The binder, an antibody Fv, covers a surface of helices and glycine-rich loops on a bacterial HTH hxlR-type domain-containing protein. That surface mixes acidic and hydrophobic side chains with exposed backbone.

Target: MQPVKKQGDDSVRSGCPVSLGLDIFGDRWTLLIVRDLMFGGKRHFREMLASEEHISSNILADRLKLLLAQDIVSAAPDPAHAQKVIYRLTEKGVALYPVLMAISEWSYQYRPVEERYLAGHLAGGAADEAEAIADLRRTHLA

Starting design: VH: EVQLVESGGGLVQPGGSLRLSCAASEFTLDLYNMSWVRQAPGKGLEWVSVIHYRGFISYADSVKGRFTISRDSSKNTLYLQMNSLRAEDTAVYYCARSSLFGSFGYWGQGTLVTVSS VL: DIQMTQPPSPLFASVGDRVTITCRASQSVGISLAWYQQKPGKAPKLLIYKAKDLYSGVPSRFSGSGSETEFTLTISSLQPDDFATYYCQQGYFLPLTFGQGTKVEIK

Predicted structure:
Amino acid sequence: MQPVKKQGDDSVRSGCPVSLGLDIFGDRWTLLIVRDLMFGGKRHFREMLASEEHISSNILADRLKLLLAQDIVSAAPDPAHAQKVIYRLTEKGVALYPVLMAISEWSYQYRPVEERYLAGHLAGGAADEAEAIADLRRTHLA
Amino acid sequence: EVQLVESGGGLVQPGGSLRLSCAASEFTLDLYNMSWVRQAPGKGLEWVSVIHYRGFISYADSVKGRFTISRDSSKNTLYLQMNSLRAEDTAVYYCARSSLFGSFGYWGQGTLVTVSS
Amino acid sequence: DIQMTQPPSPLFASVGDRVTITCRASQSVGISLAWYQQKPGKAPKLLIYKAKDLYSGVPSRFSGSGSETEFTLTISSLQPDDFATYYCQQGYFLPLTFGQGTKVEIK
Repeated sequence: MQPVKKQGDDSVRSGCPVSLGLDIFGDRWTLLIVRDLMFGGKRHFREMLASEEHISSNILADRLKLLLAQDIVSAAPDPAHAQKVIYRLTEKGVALYPVLMAISEWSYQYRPVEERYLAGHLAGGAADEAEAIADLRRTHLA
Repeated sequence: EVQLVESGGGLVQPGGSLRLSCAASEFTLDLYNMSWVRQAPGKGLEWVSVIHYRGFISYADSVKGRFTISRDSSKNTLYLQMNSLRAEDTAVYYCARSSLFGSFGYWGQGTLVTVSS
Repeated sequence: DIQMTQPPSPLFASVGDRVTITCRASQSVGISLAWYQQKPGKAPKLLIYKAKDLYSGVPSRFSGSGSETEFTLTISSLQPDDFATYYCQQGYFLPLTFGQGTKVEIK
């Protein structure tokens, strides 16, 4: 059996695009952190800890470290709070918007999505994607 | 320009029925979440129902079981079938198209429904 | 359901005043908060979405701030066209809910 290349040291399991994506966000937490930054208006560690899915601080710290290393998220000191960090999406992070929407669309068809979630950040149809991405760019990359 | 034009309002007795229509132009209605929002005379706004672009439907508790939202893609038209009408259903009914973050960027001018003996 | 609370009507103001209208949600709505202006006999008009983003065609004297449960609409210098009723609305969960409205009237 040949060794699979390690992620992050030019090692990957395979060059398959699905596999390459899953090496980063193939767990149950990473895309939820992206969701919280993207739609939840969250910017600080403690805000992301308050997610409805109850992420632990250890998992959140680990996944943010990965997202920083992959240039999906950026971090800067909070000028208003000397001990806090502001997290934002990068260009690469904003590009995950269609991925989250595709997961949501699949879940609407095949999973027991609660009725109340039909509101919110899922508003608009396919025609609204460009506006949503433009809004995310204004919010995160300015 | 995007336009939404409601019709079908009128005077009806308690227990009666009406069907409201909302003709959409300059966009494909089926690609958007569409809602009905109502406003009783001199009162605030109340969300009534939504049809999600994937076809999922939800209603406010006050109308559930009595009102039915639907759409006809061949006519680019949204409908609200209102049955078992009550005095508290008296309102101007607006058709609205969803925008980002659950907001409503486009509204019709509304159609008045009066439920009175 | 998420209840949205605004100050009682009316709010009296003069042309040129800085006007602020608050909106409180009974639970967090994140940034999924919109503001509408409505004049008698007219449909509501979207002013602000995403708590602070100005909707297309809305004058820059309008601004929004806040997140989670506390939100503010500000009119930096009230114009004659701004005497109207203002509603906040959460877009976070169904049922979508509006504040009861705050009517801005001439002092």

Every structure and binding outcome here is computed, not measured. Residues are numbered sequentially along each chain rather than by an antibody scheme. Each step edits the template, meaning the best design so far, and is compared with it.

Do heavy-chain Asn33His and light-chain Ser32Tyr hurt or help binding?

Prediction: They help. In CDR-H1, Asn33 only grazes the target, whereas His33 lies against target His121, Gly124 and Gly125 and makes a backbone hydrogen bond with Gly124. In CDR-L1, Ser32 has no stable contact, but Tyr32 rests on target Phe39 and Gly120 and hydrogen-bonds to their backbones. Flat rings probably suit these exposed loops, though neither edit is tested alone. Both enter the template.

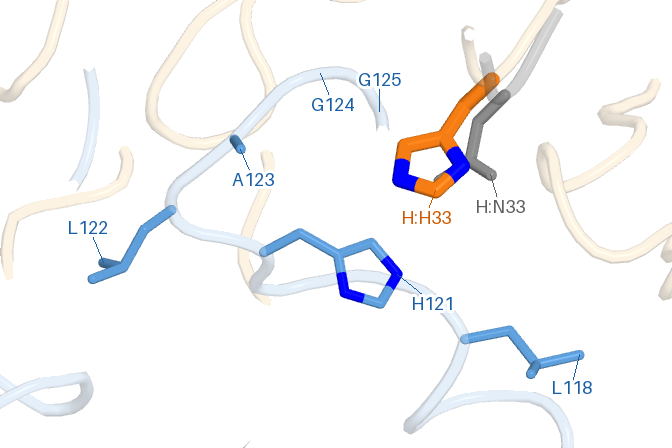
Heavy-chain Asn33His beside target His121, Gly124 and Gly125, with the old side chain gray, the new one orange and target residues blue. Only one of the repeated predictions is pictured each time, with dashes for its possible hydrogen bonds; the description keeps to bonds found in a majority of the models.

Would you keep or drop the variant with heavy-chain Tyr32Pro and Phe56Pro?

Prediction: Drop it; binding suffers. Pro32 retains target Ala127 but loses Asp128, while Pro56, in CDR-H2, retains target Leu118 but loses Tyr108 and Gln109. Heavy-chain His33 also loses packing. Proline is short and constrains the backbone, which may unsettle both loops.

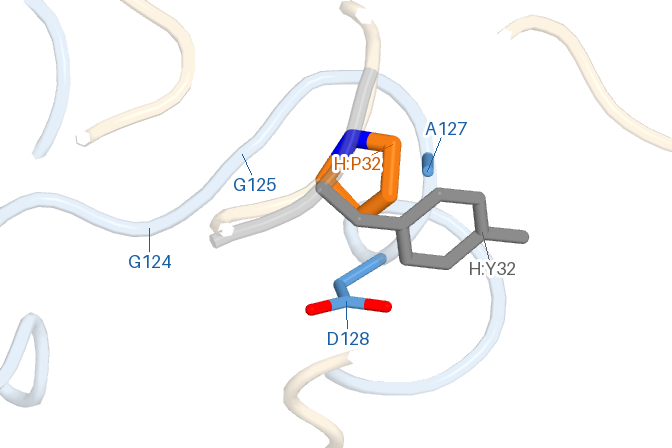
Heavy-chain Tyr32Pro near target Ala127 and Asp128.

Heavy-chain Tyr32Asn, Ser58Tyr and Phe101Met would impair recognition of the target. True?

Prediction: True, and severely. In the template, Tyr32 covers target Ala127 and Asp128, and Ser58 brushes target Glu115. Phe101, in CDR-H3, sits against target Leu122 and Asp135 and makes backbone hydrogen bonds with His121 and Leu122. The variant cannot be placed reliably on the target, so its contacts cannot explain the loss.

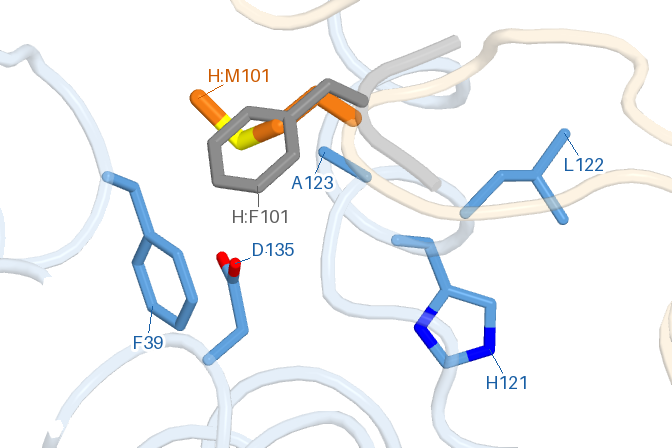
Heavy-chain Phe101Met with target His121, Leu122 and Asp135.

Is it true that heavy-chain Tyr32Leu and Ser58Asn, with light-chain Phe93His, would leave binding unaffected?

Prediction: No, binding would drop sharply. Asn58 gains a hydrogen bond to target Glu115, and His93 keeps phenylalanine's contacts with target Arg116 and Tyr117. Leu32, however, scarcely reaches target Ala127 and Asp128, and heavy-chain His33 loses its backbone bond with target Gly124. The Tyr32 ring may help seat CDR-H1, although it is never replaced alone.

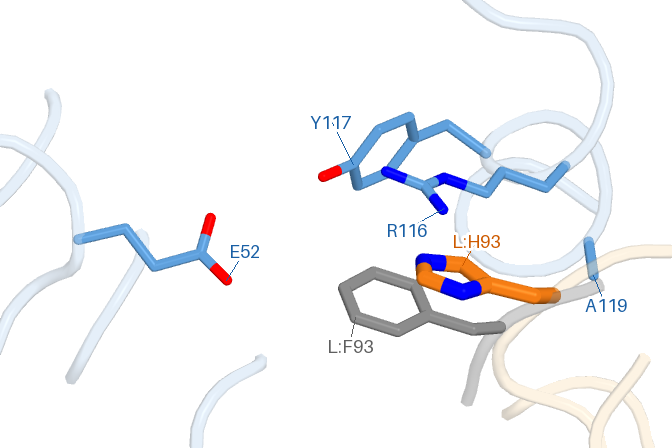
Light-chain Phe93His beside target Arg116 and Tyr117.

Do heavy-chain Gly102Ser and light-chain Tyr92Lys hurt or help binding?

Prediction: Neither. Gly102 hardly meets target His121, while Ser102 hydrogen-bonds to the backbone of target Gly120 and His121. Lys92, in CDR-L3, preserves tyrosine's backbone bond with target Gly120. Heavy-chain Ser99 loses a backbone bond and heavy-chain Phe101 some packing, perhaps cancelling the gain. The template stays.

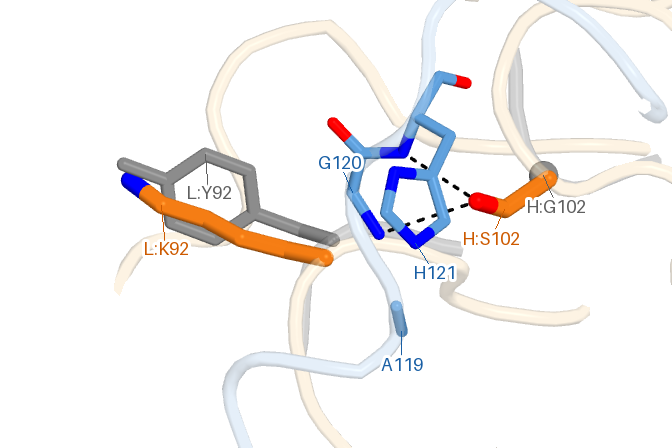
Light-chain Tyr92Lys and heavy-chain Gly102Ser around target Gly120 and His121.

Would you keep or drop the variant combining heavy-chain Gly102Ser with light-chain Gly30Glu and Tyr92Lys?

Prediction: Keep it; binding improves. Ser102 and Lys92 make the same bonds as before. Gly30 only skims target Gly40, but Glu30 packs against it and forms a salt bridge with target Lys42. As the sole difference from the previous step, Gly30Glu accounts for the gain in this combination, probably through that charge pairing. All three edits enter the template.

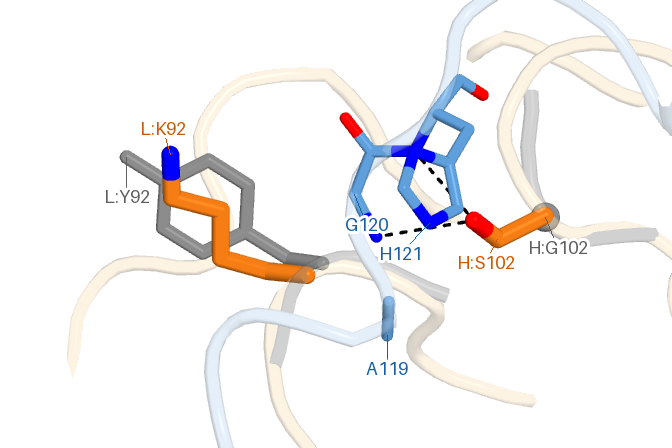
Light-chain Tyr92Lys and heavy-chain Gly102Ser near target Ala119, Gly120 and His121.

Light-chain Lys92Leu and Leu94Tyr would impair recognition. True?

Prediction: True, recognition would weaken. Leu92 loses the backbone bond with target Gly120. Tyr94 keeps leucine's backbone bond with target Arg116 and its contacts with Leu118 and Ala119, but no longer packs against Arg116. Heavy-chain Ser102 also loses its bonds to target His121, suggesting that the disturbance spreads beyond CDR-L3.

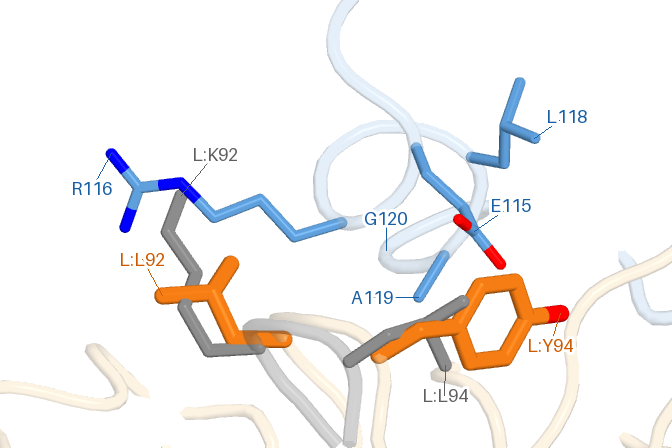
Light-chain Leu94Tyr and Lys92Leu beside target Arg116, Leu118 and Gly120.

Is it true that heavy-chain Phe56Leu and Ile57Leu, with light-chain Ile31Ala, would leave binding unaffected?

Prediction: No, binding would fall steeply. Leu56 holds target Leu118 but loses Tyr108, and position 57 remains marginal with either side chain. Ala31 largely gives up isoleucine's contact with target Gly40 and Gly41. Smaller side chains plausibly loosen two separate patches, but their shares cannot be separated.

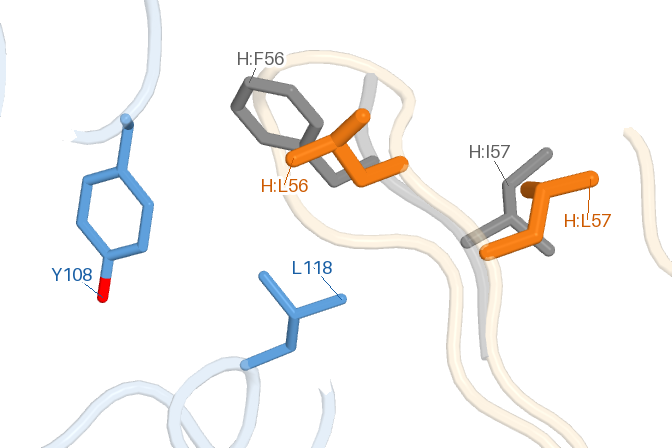
Heavy-chain Phe56Leu and Ile57Leu near target Tyr108 and Leu118.

Do heavy-chain Arg97Tyr and light-chain Tyr32Lys hurt or help binding?

Prediction: They hurt badly. Arg97 lightly touches target Asp128, whereas Tyr97 has no lasting contact. Lys32 still hydrogen-bonds to the backbone of target Phe39, but loses the Gly120 bond and the packing on both residues. A flexible lysine probably cannot bridge them as the ring does, and removing a positive charge near target Asp128 may add to the cost. The template stays.

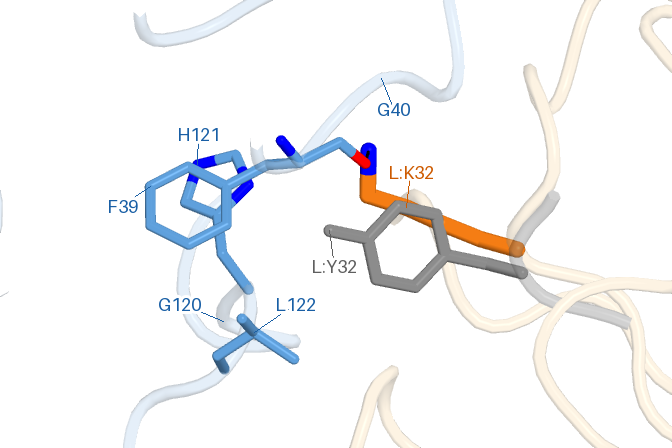
Light-chain Tyr32Lys with target Phe39 and Gly120.

Would you keep or drop the variant with light-chain Lys50Gln and Gly91Asp?

Prediction: Drop it; binding suffers greatly. Lys50, in CDR-L2, forms a salt bridge with target Asp135 and a hydrogen bond to Thr139. Neutral Gln50 loses both and bonds to the backbone of target Phe39 instead. Position 91 switches its backbone bond from target Gly120 to His121. The binder shifts, and CDR-H1 loses contacts with target Ala126 to Asp128. The missing charge pair, crowding where glycine sat, or both could be responsible.

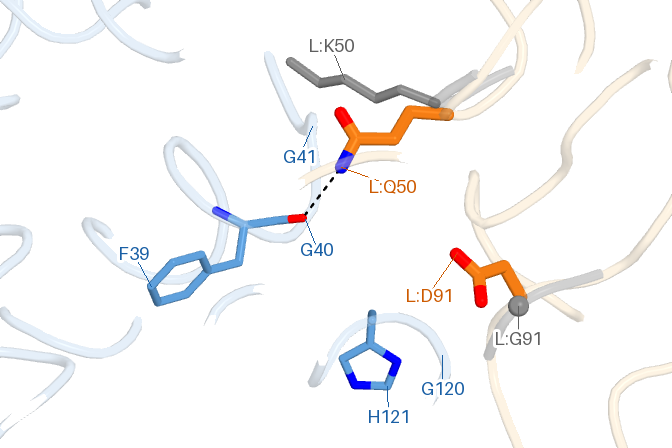
Light-chain Lys50Gln and Gly91Asp near target Phe39, Gly120 and His121, with the old binder laid onto the new pose.

Heavy-chain Phe56Leu and Ser99Tyr would impair recognition. True?

Prediction: Not true; recognition stays steady. This time Leu56 retains both target Tyr108 and Leu118, so leucine here is not necessarily harmful. Ser99 merely brushes target Leu122 to Gly124, while Tyr99 packs against and hydrogen-bonds to target Glu131. Bonds lost by heavy-chain Tyr32 and Ser102 may offset this. Neither edit is carried forward.

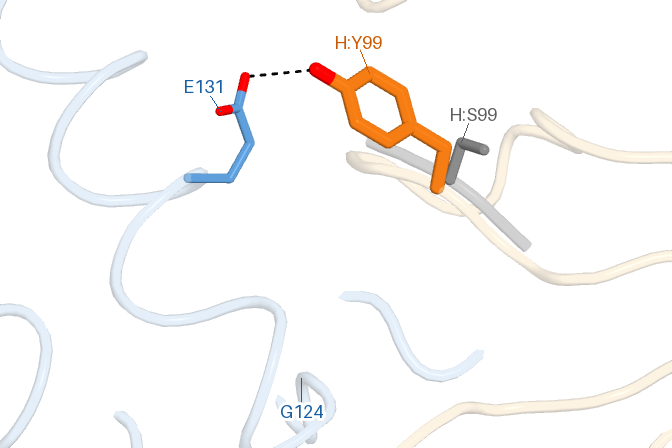
Heavy-chain Ser99Tyr near target Gly124 and Glu131.

Is it true that heavy-chain Phe56Arg and Phe101Tyr would leave binding unaffected?

Prediction: No, binding would rise. Arg56 lies against target Tyr108 and Leu118 as phenylalanine does, presumably using its long side chain and flat tip. Tyr101 preserves the backbone bonds with target His121 and Leu122 and the packing on Leu122, and adds packing and a hydrogen bond to Asp135. A hydroxyl suits that carboxylate, though the credit may be shared. Both edits enter the template.

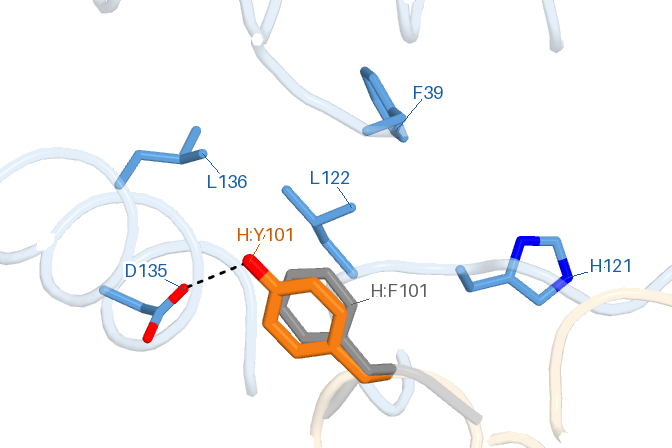
Heavy-chain Phe101Tyr beside target His121, Leu122 and Asp135.

Do light-chain Phe93Leu and Leu96Phe hurt or help binding?

Prediction: Neither. Leu93 covers target Arg116 and Tyr117 as phenylalanine does, suggesting that a ring is optional. Phe96 turns a glancing contact with target Ala119 into packing, without evident benefit. The template stays.

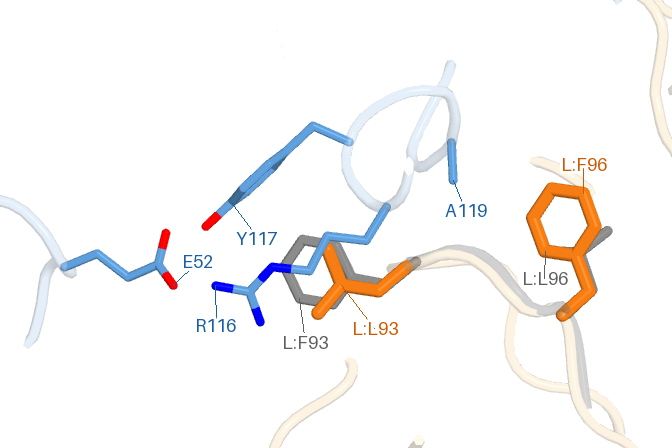
Light-chain Phe93Leu and Leu96Phe near target Arg116, Tyr117 and Ala119.

Would you keep or drop the variant with heavy-chain Ser99Ala and light-chain Phe93Pro?

Prediction: Drop it; binding weakens. Ala99, like serine, only skirts target Leu122 to Gly124 and Asp128. Pro93 gives up phenylalanine's packing against target Arg116 and Tyr117. That is the likelier cause, since proline offers little reach, but the edits are not tested apart.

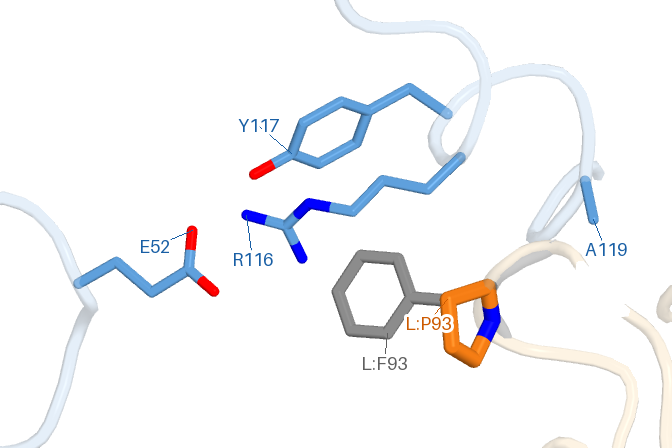
Light-chain Phe93Pro beside target Arg116 and Tyr117.

Heavy-chain Arg54Lys and Ser99Tyr, with light-chain Lys92Arg, would impair recognition. True?

Prediction: Not true; recognition holds level. Lys54 still touches target Glu105 but loses arginine's salt bridge. Tyr99 again hydrogen-bonds to target Glu131, and Arg92 adds a salt bridge with target Glu52 while keeping the Gly120 backbone bond. Gains and losses seem to balance, and the template stays.

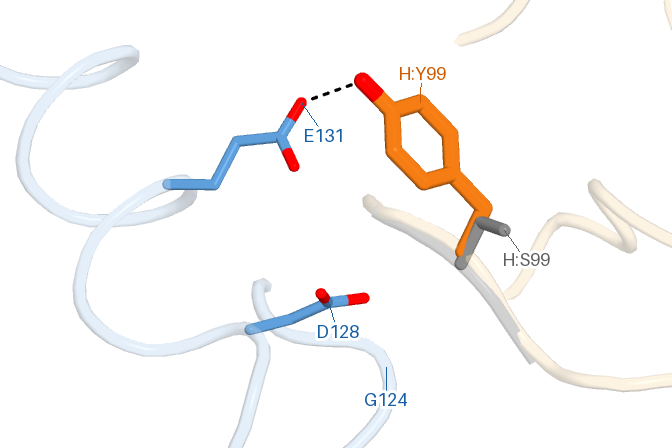
Heavy-chain Ser99Tyr near target Gly124, Asp128 and Glu131.

The best design overall carries heavy-chain Asn33His, Phe56Arg, Phe101Tyr and Gly102Ser, with light-chain Gly30Glu, Ser32Tyr and Tyr92Lys. It is predicted to bind far better than the starting design, with a confidently modelled interface.

Final design: VH: EVQLVESGGGLVQPGGSLRLSCAASEFTLDLYHMSWVRQAPGKGLEWVSVIHYRGRISYADSVKGRFTISRDSSKNTLYLQMNSLRAEDTAVYYCARSSLYSSFGYWGQGTLVTVSS VL: DIQMTQPPSPLFASVGDRVTITCRASQSVEIYLAWYQQKPGKAPKLLIYKAKDLYSGVPSRFSGSGSETEFTLTISSLQPDDFATYYCQQGKFLPLTFGQGTKVEIK

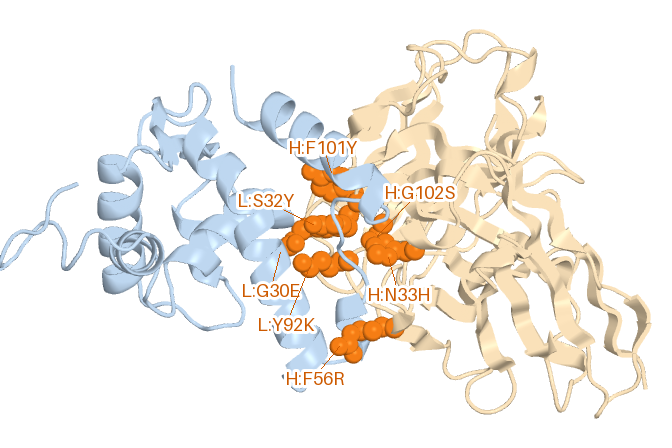
The whole final complex, with the target pale blue, the binder pale orange and side chains that differ from the start as orange spheres.

The predictions favor a binder that grips the target's loop from Gly120 to Gly125 with rings and backbone hydrogen bonds. Histidine at heavy-chain 33 and tyrosines at heavy-chain 101 and light-chain 32 supply the rings, supported by heavy-chain Ser102 and light-chain Gly91. Around this centre, they favor charge pairing: light-chain Glu30 with target Lys42, light-chain Lys50 with target Asp135, and heavy-chain Arg54 with target Glu105.

The flanks appear to need side chains with reach: tyrosine at heavy-chain 32, arginine or another sizeable residue at heavy-chain 56, isoleucine at light-chain 31, phenylalanine or leucine at light-chain 93, and leucine at light-chain 94. Although the evidence comes from combined edits, the predictions argue against prolines at these packing sites, replacing either chain's Tyr32, or changing light-chain Lys50 and Gly91 together. Added contacts seem worthwhile chiefly when the hold on the target's central loop survives.